A binder for this site on the 3-hydroxyacyl-ACP dehydratase from Sporocytophaga had to cover hydrophobic side chains and exposed backbone while accommodating the charged groups scattered among them. Such a mixed surface rewards shutting water out in some places and penalizes it in others. The structures and binding effects described here were all computed, and only experiments could confirm them.

Target sequence, possibly one domain of the enzyme: MVDKLLYSDDAKTISGLTIKEDNIFSYNGYFREPGLVENMAQTAALRMGYEINRQKSDINGDLKGAPVGYIGAIKGLKIHSLPPIQSELITEVRFENEVMGVLLIKAFCTCNGNAVAECEMKIFVKKD

Starting binder, an 87-residue minibinder: QPLDADDPEFEISLGSDRADLLKQIRAFRDQLREQGGFSEEQIDRVVTAVVLLFWERRNSPRKYRITASPDGIEISDEDGNVVQRRQ

Co-folded model of the target and the binder:
């Protein structure tokens, strides 16, 4: 539920999705709420894999391919609007804080410069 | 709670392939639409609950039984433990 990684650094990760009519979460000309949640979660998963692999790459050779963190909670979900098909969904996840090995991440979806959805996620990072 | 023969029910296996999991979610959603009696907003809430469950449990490869009605959703694991119930 993400087409591309647009940007990533220590503080944030940004993804893009072209919303197609045949997307499993598109219905009646709009991208539906479950799709927005899936998109935000997949963007957070992209960030987790990118950050963990950059920090720990090549420790035991082939560590690539799977995230080692878990989304333990998705909270504060707000849906402001549903984006129409054939629009571009831009999703930003930001690292906010780490408390006792739990990462707090906030996610924001925009479409055509307008707020679409937001949530906050608690990420449990598995030590390997 | 006993399952109604008419209530949509399906089994989803949490595995490594996200694309296959999304196909299972599509089948579940399409069954809710075909059943009738659900608004699109009710379908959205039910399917969203399933999406959230699968993210929160993706590294626990288990089967889940999902029963939905306009009145709520119940999700149980393969041991019969109810892991989520909403009214």
């Amino acid at each position: 539920m993400v087409d591309k990684l647009l940007y990533s650094d220590d503080a944030k990760t940004i993804s893009g999705l072209t919303i197609k009519e045949d997307n499993i979460f598109s219905y009646n000309g709009y991208f539906r709420e479950p799709g927005l949640v899936e998109n935000m979660a997949q963007t957070a998963a992209l960030r987790m894999g990118y950050e963990i692999n950059r920090q720990k790459s090549d420790i035991n050779g082939d560590l690539k391919g799977a995230p080692v963190g878990y989304i333990g909670a998705i909270k504060g979900l707000k849906i402001h609007s549903l984006p129409p098909i054939q629009s571009e969904l831009i999703t930003e996840v930001r690292f906010e804080n780490e408390v006792m090995g739990v990462l707090l991440i906030k996610a924001f979806c925009t479409c055509n410069g307008n707020a679409v959805a937001e949530c906050e996620m608690k990420i449990f990072v598995k030590k390997d | 709670q006993p399952l109604d023969a008419d209530d949509p029910e399906f089994e989803i296996s949490l595995g490594s392939d996200r694309a296959d999991l999304l196909k299972q979610i599509r089948a579940f959603r399409d069954q809710l639409r075909e059943q009738g009696g659900f608004s699109e907003e009710q379908i959205d809430r039910v399917v969203t609950a399933v999406v959230l469950l699968f993210w929160e449990r993706r590294n626990s490869p288990r089967k889940y039984r999902i029963t939905a009605s306009p009145d709520g959703i119940e999700i149980s694991d393969e041991d019969g433990n109810v892991v989520q119930r909403r009214q």

The binder's first helix lay against the target's loop at Ile24, Phe25 and Tyr27. Its second ran along the target helix bearing Glu33, Pro34, Val37 and Glu38, and reached the strand from Tyr70 to Ile74. Each candidate was compared with the template, the best design up to that point. Replacements always refer to the binder.

Given Arg29Glu, the binder was predicted to bind far worse. Arg29, on the first helix, had hydrogen-bonded to the backbone of the target's Ile24, whereas the candidate could not be placed reliably at all. Glutamate cannot donate a hydrogen bond to a backbone carbonyl, so the replacement may have removed an anchor.

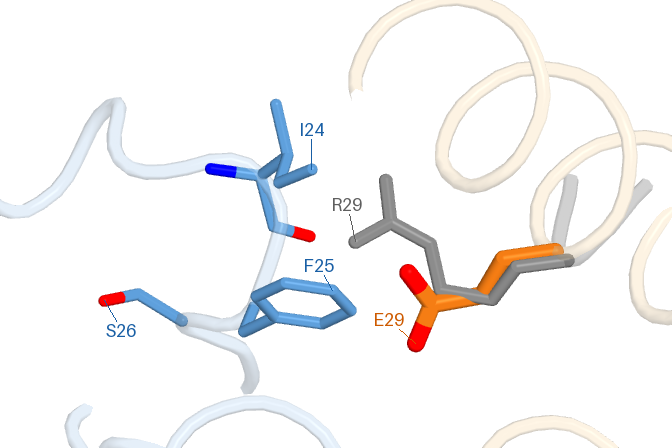
Arg29Glu is overlaid on the template's pose near target Ile24, Phe25 and Ser26, with the old side chain gray, the new one orange and the target blue. The close-ups each come from a single predicted structure, whose polar contacts are dashed; the text follows the consensus of the predictions, so the two can differ.

The candidate bearing Trp55Arg underperformed the template in the prediction. On the second helix, Trp55 had hydrogen-bonded to the target's Glu38 and lain against it and Ala41, Gln42, Ala45, Ile71 and Ile74. Arginine formed a salt bridge with Glu38 and still touched Ala41, but gave up the rest, and hydrophobic contacts elsewhere lapsed. An ion pair apparently could not make up for the broad indole ring.

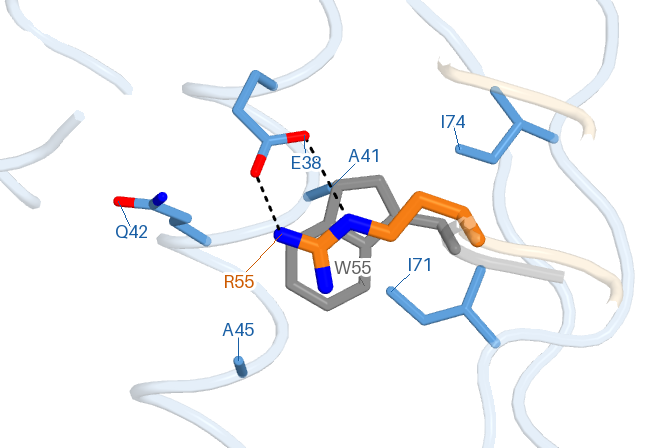
Trp55Arg is shown with target Glu38, Ala41, Gln42, Ile71 and Ile74.

With Glu56Gln, the expected result was essentially no change in binding. Glutamine, at the end of the second helix, kept the contact with the target's Ala73 and added a hydrogen bond to the backbone of Ile74. A neutral side chain of the same length seemed acceptable, and the template stayed as it was.

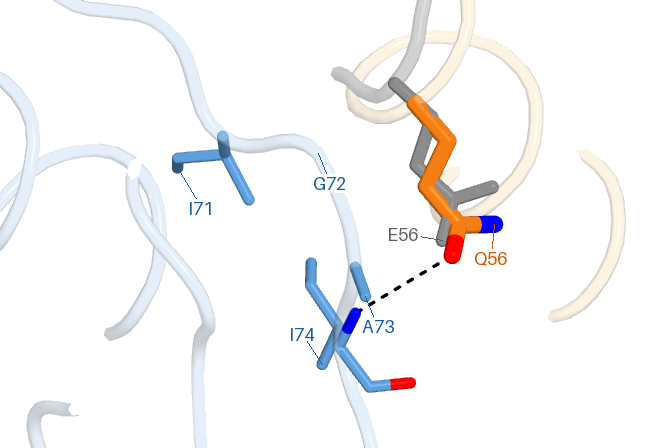
Glu56Gln is shown beside the target strand from Ile71 to Ile74.

If given Val51Met and Leu52Ile together, the binder was likely to bind better, by the calculation. In the middle of the second helix, Met51 met the same target residues as valine had, Phe25, Val37 and Glu38, while Ile52 kept Ile74 and let go of Val37. The binder's Arg18 settled against Glu38 as Trp55 lost touch with it. Flexible methionine may have filled the space more snugly, but neither replacement was tested alone. This candidate became the template.

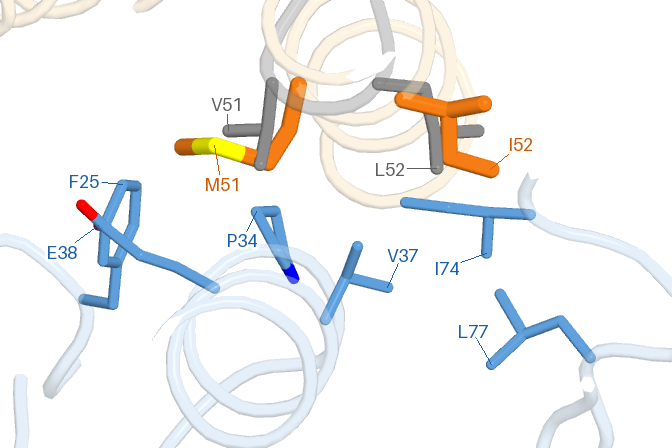
Val51Met and Leu52Ile are shown with target Phe25, Val37, Glu38 and Ile74.

The candidate carrying Arg18Met and Arg33Glu, both on the first helix, was computed to fall short of the template. Met18 still touched the target's Glu38 but could not form arginine's salt bridge, and Glu33 of the binder abandoned the target's Tyr27. The hydrogen bonds from the binder's Arg29 and Thr48 also disappeared. New polar contacts from its Glu40 evidently did not compensate, though the cost could not be divided between the replacements.

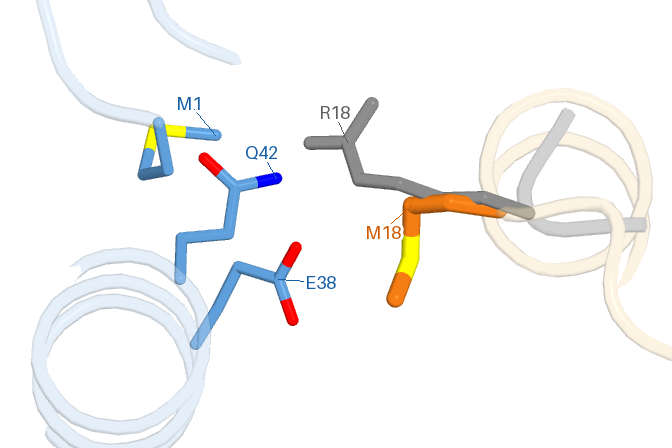
Arg18Met is shown with target Met1, Glu38 and Gln42.

Were the binder to take on Arg33Phe and Thr48Tyr, the predicted result was a large loss of binding. Arg33 had rested on the target's Tyr27, and Thr48, on the second helix, had hydrogen-bonded to the target's Glu33. No dependable binding arrangement emerged. A tyrosine may have been too bulky for threonine's place between the helices, although the phenylalanine could also have contributed.

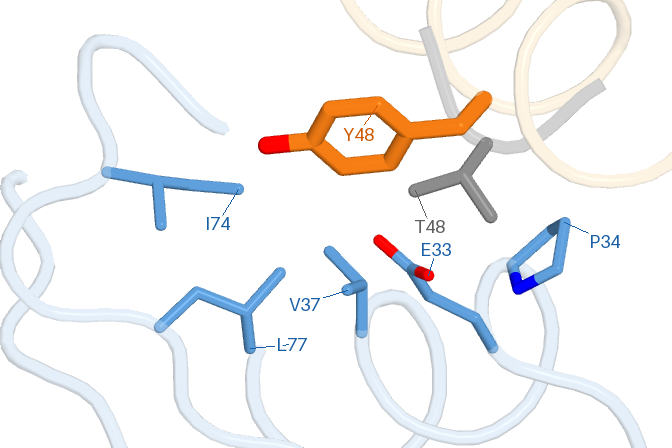
Thr48Tyr is shown with target Glu33, Pro34, Val37, Ile74 and Leu77.

Given Glu40Gln and Glu56Asp, at opposite ends of the second helix, the binder was expected to bind worse. Gln40 preserved the contact with the target's Tyr27. In this template, Glu56 lay along the target's Gly72 and Ala73 and hydrogen-bonded to the Ile74 backbone, whereas aspartate only grazed Ile71 and Gly72. Shorter reach was a plausible cause, though it was not isolated.

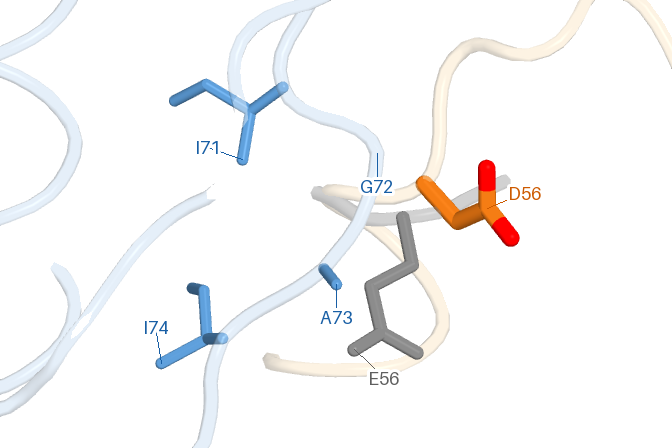
Glu56Asp is shown against target Ile71, Gly72, Ala73 and Ile74.

The candidate with Arg26Tyr and Glu41Tyr was modelled as a weaker binder than the template. On the first helix, Tyr26 extended arginine's contact with the target's Ile24 to Phe25, but the binder's Leu22 lost both. Tyr41, like the glutamate before it, hardly reached the target's Arg32. The ring at position 26 may simply have displaced a well-seated neighbor.

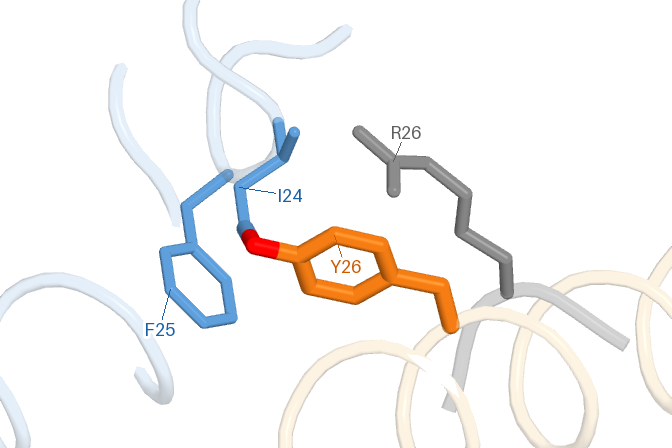
Arg26Tyr is shown with target Ile24 and Phe25.

With Glu56Ile, the calculation pointed to a loss of binding. Isoleucine still covered the target's Gly72 and Ala73 but could not hydrogen-bond to the Ile74 backbone. Taken with glutamine and aspartate, this suggested that the strand suited a side chain both long enough to reach its backbone and polar enough to bond with it.

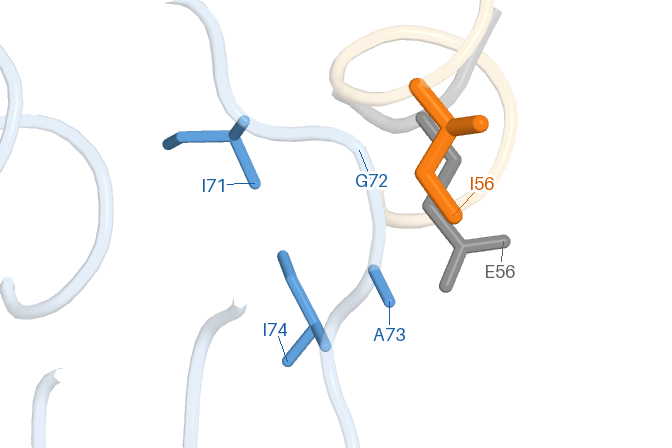
Glu56Ile is shown along the target strand from Ile71 to Ile74.

Given Asp7Ser, the binder was predicted to bind about as well as before. Neither residue at this loop position made a lasting contact with the target, so the indifference was unsurprising, even though the binder's Arg29 drew closer to the target's Ile24. The replacement was not kept.

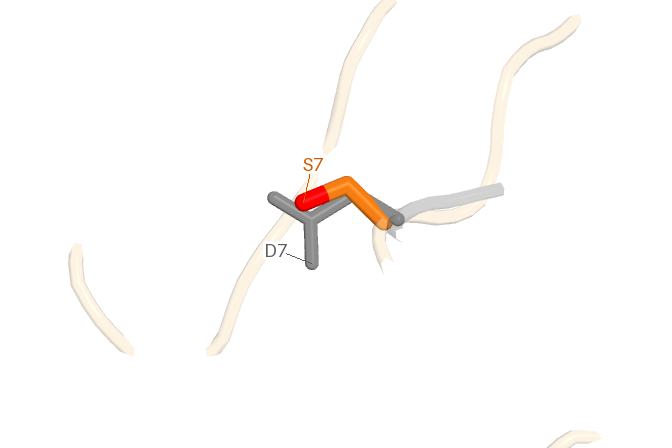
Asp7Ser is shown with no target residue near enough to be drawn.

The candidate bearing Met51Lys and Asn59Met fell far below the template in predicted binding. Met51 had nestled among the target's Phe25, Val37 and Glu38, while Asn59, in the loop after the second helix, had only brushed Tyr70. The new complex had no credible placement. Burying a charge in a largely hydrophobic spot was the likelier problem, despite the nearby glutamate, but the pairing left this unproven.

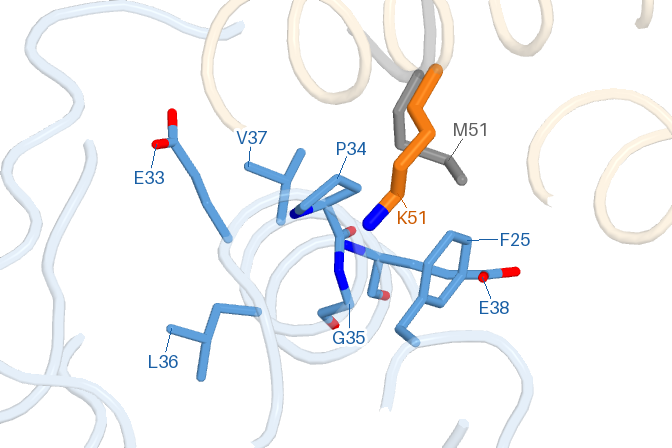
Met51Lys is overlaid on the template's pose among target Phe25, Pro34, Val37 and Glu38.

Were Arg29Lys and Glu56Trp introduced, a large loss of binding was expected. Lysine retained the hydrogen bond to the backbone of the target's Ile24. Trp56 touched only Gly72, forfeiting Ala73 and the Ile74 backbone, and the binder's neighboring Trp55 lost Ile74 too. The contacts implicated the bulky new ring more than the lysine, without separating their effects.

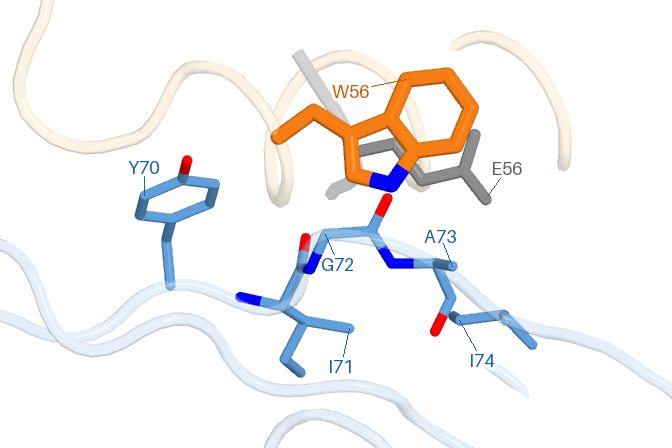
Glu56Trp is shown beside the target strand from Tyr70 to Ile74.

Given Phe28Leu, the binder was predicted to bind better. Neither side chain at this first-helix position engaged the target steadily, and the only change at the interface was that the binder's Arg33 left the target's Tyr27. The contacts did not explain the gain, which may have come from packing within the binder. This candidate became the template.

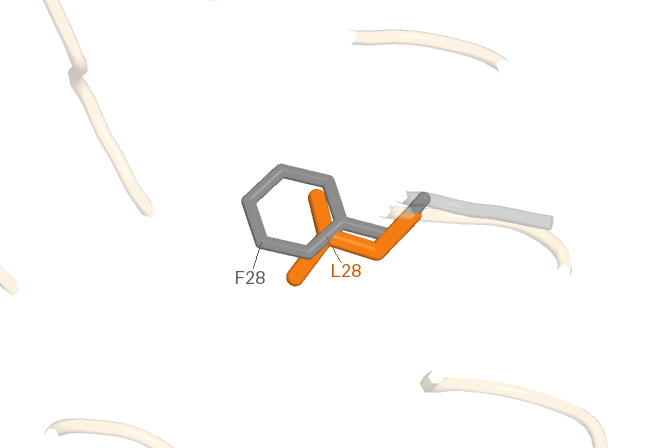
Phe28Leu is shown with no target residue close enough to appear.

The candidate bearing Trp55Arg, now on this template, was computed to underperform it by a wide margin. Arginine again paired with the target's Glu38 and touched Ala41, while surrendering Gln42, Ile71 and Ile74. The binder's Leu22 and Ile25 also came away from the target's Phe25. The tryptophan thus appeared to help seat both helices.

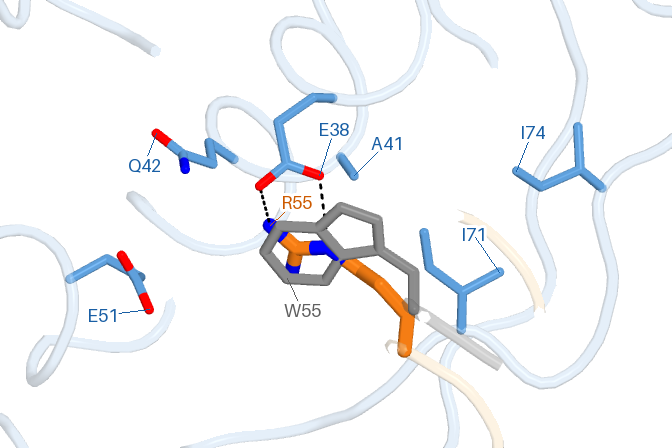
Trp55Arg is shown with target Glu38, Ala41, Gln42, Ile71 and Ile74.

Were the binder to take on Arg18Tyr and Asn59Gly, the modelled result was weaker binding. Tyr18 remained against the target's Glu38 but exchanged the salt bridge for a hydrogen bond, and Gly59 lost asparagine's contact with the target's Tyr70. Either change could have mattered.

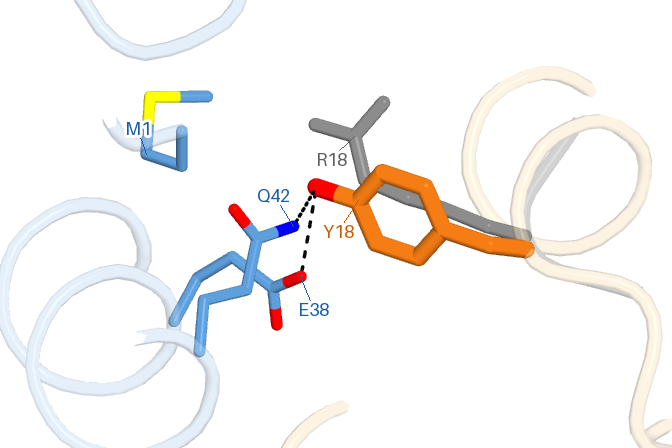
Arg18Tyr is shown near target Met1, Glu38 and Gln42.

Given Arg18Tyr alone, the binder was likewise expected to bind worse. The same exchange occurred at the target's Glu38, so the loss did not require the glycine. A neutral hydroxyl seemed a poor substitute for a positive charge, even with the binder's Trp55 regaining its hydrogen bond to Glu38.

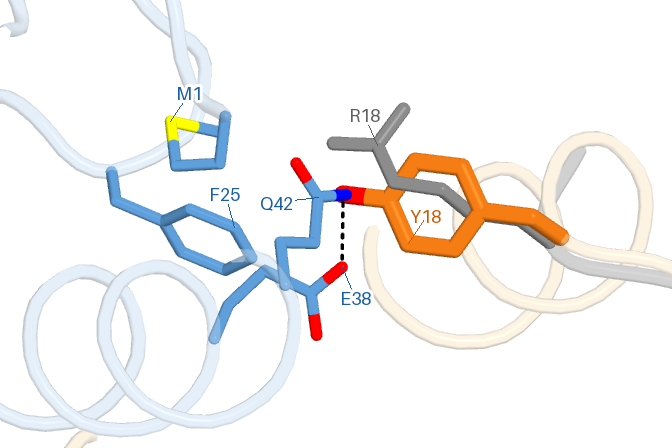
Arg18Tyr is shown with target Met1, Phe25, Glu38 and Gln42.

The candidate combining Met51Val and Glu56Ile trailed the template in the prediction. Valine touched the same target residues as methionine, while isoleucine again lacked the hydrogen bond to the target's Ile74 backbone. Since Glu56Ile had already been unfavorable alone, this result could not establish the value of Met51.

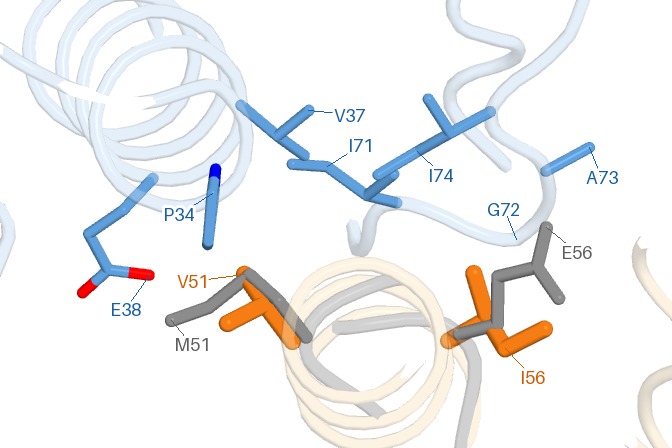
Met51Val and Glu56Ile are shown with target Val37, Glu38, Gly72, Ala73 and Ile74.

With Arg18Tyr and Val47Thr, the predicted result was a large loss of binding. Tyr18 hydrogen-bonded to the target's Glu38 and Gln42, and Thr47, on the second helix, still touched Pro34. The binder's Arg29, however, left the Ile24 backbone and approached the like-charged target Arg32, which lost its salt bridge with the binder's Glu41. The drop exceeded that for Arg18Tyr alone, suggesting that a hydroxyl against the nonpolar proline added to the cost.

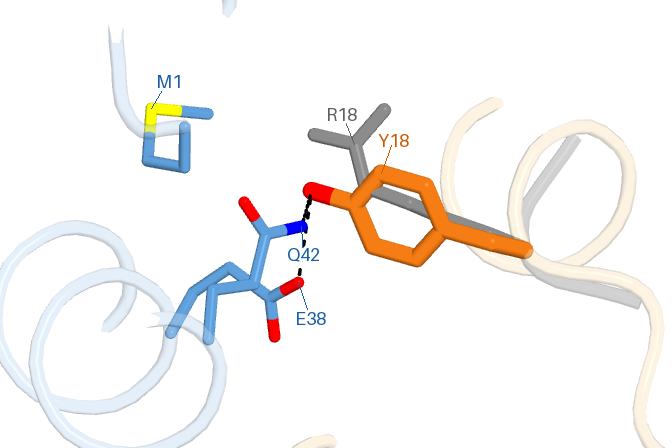
Arg18Tyr is shown beside target Met1, Glu38 and Gln42.

The best design carried Phe28Leu, Val51Met and Leu52Ile. It was predicted to bind far better than the starting binder, with a confidently modelled interface.

Final binder: QPLDADDPEFEISLGSDRADLLKQIRALRDQLREQGGFSEEQIDRVVTAVMILFWERRNSPRKYRITASPDGIEISDEDGNVVQRRQ

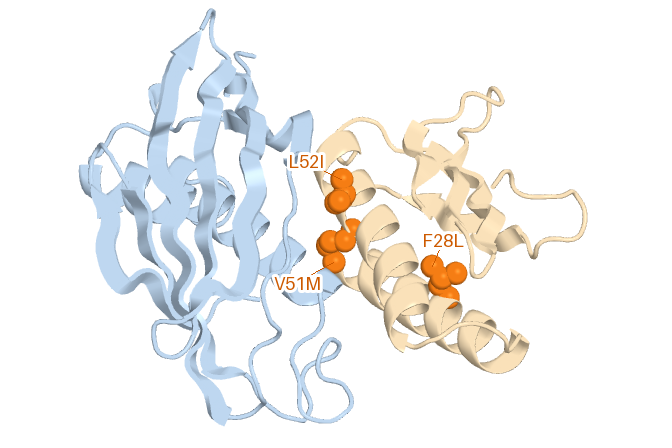
The final complex is shown with the target pale blue, the binder pale orange and the side chains that differ from the start as orange spheres.

For this target, the predictions favored a hydrophobic center on the binder. Trp55 spanned the target's Ala41, Gln42, Ile71 and Ile74, the Met51 and Ile52 pair covered Phe25, Val37 and Ile74, and Val47 met Pro34. Leu22 and Ile25 lay over the target's Ile24–Phe25 loop, and leucine was preferred to phenylalanine at binder position 28, away from the target.

Around that center, they favored polar side chains matched in charge and reach: arginine at binder position 18 for the target's Glu38, a hydrogen-bond donor at 29 for the Ile24 backbone, and glutamate or glutamine at 56 for the Ile74 backbone. The binder's Glu41 and Asp44 paired with the target's Arg32, and its Thr48 and Arg86 with the target's Glu33, though none was tested alone.

The predictions disfavored an acid at binder position 29, arginine at 55, loss of the charge at 18 and a nonpolar residue at 56. Paired replacements also cautioned against a charge at 51, a hydroxyl at 47, a short or bulky residue at 56 and aromatic rings at 26 or 48. An added hydrogen bond was a poor guide by itself, since the one from Trp55 to the target's Glu38 kept returning in candidates predicted to bind worse.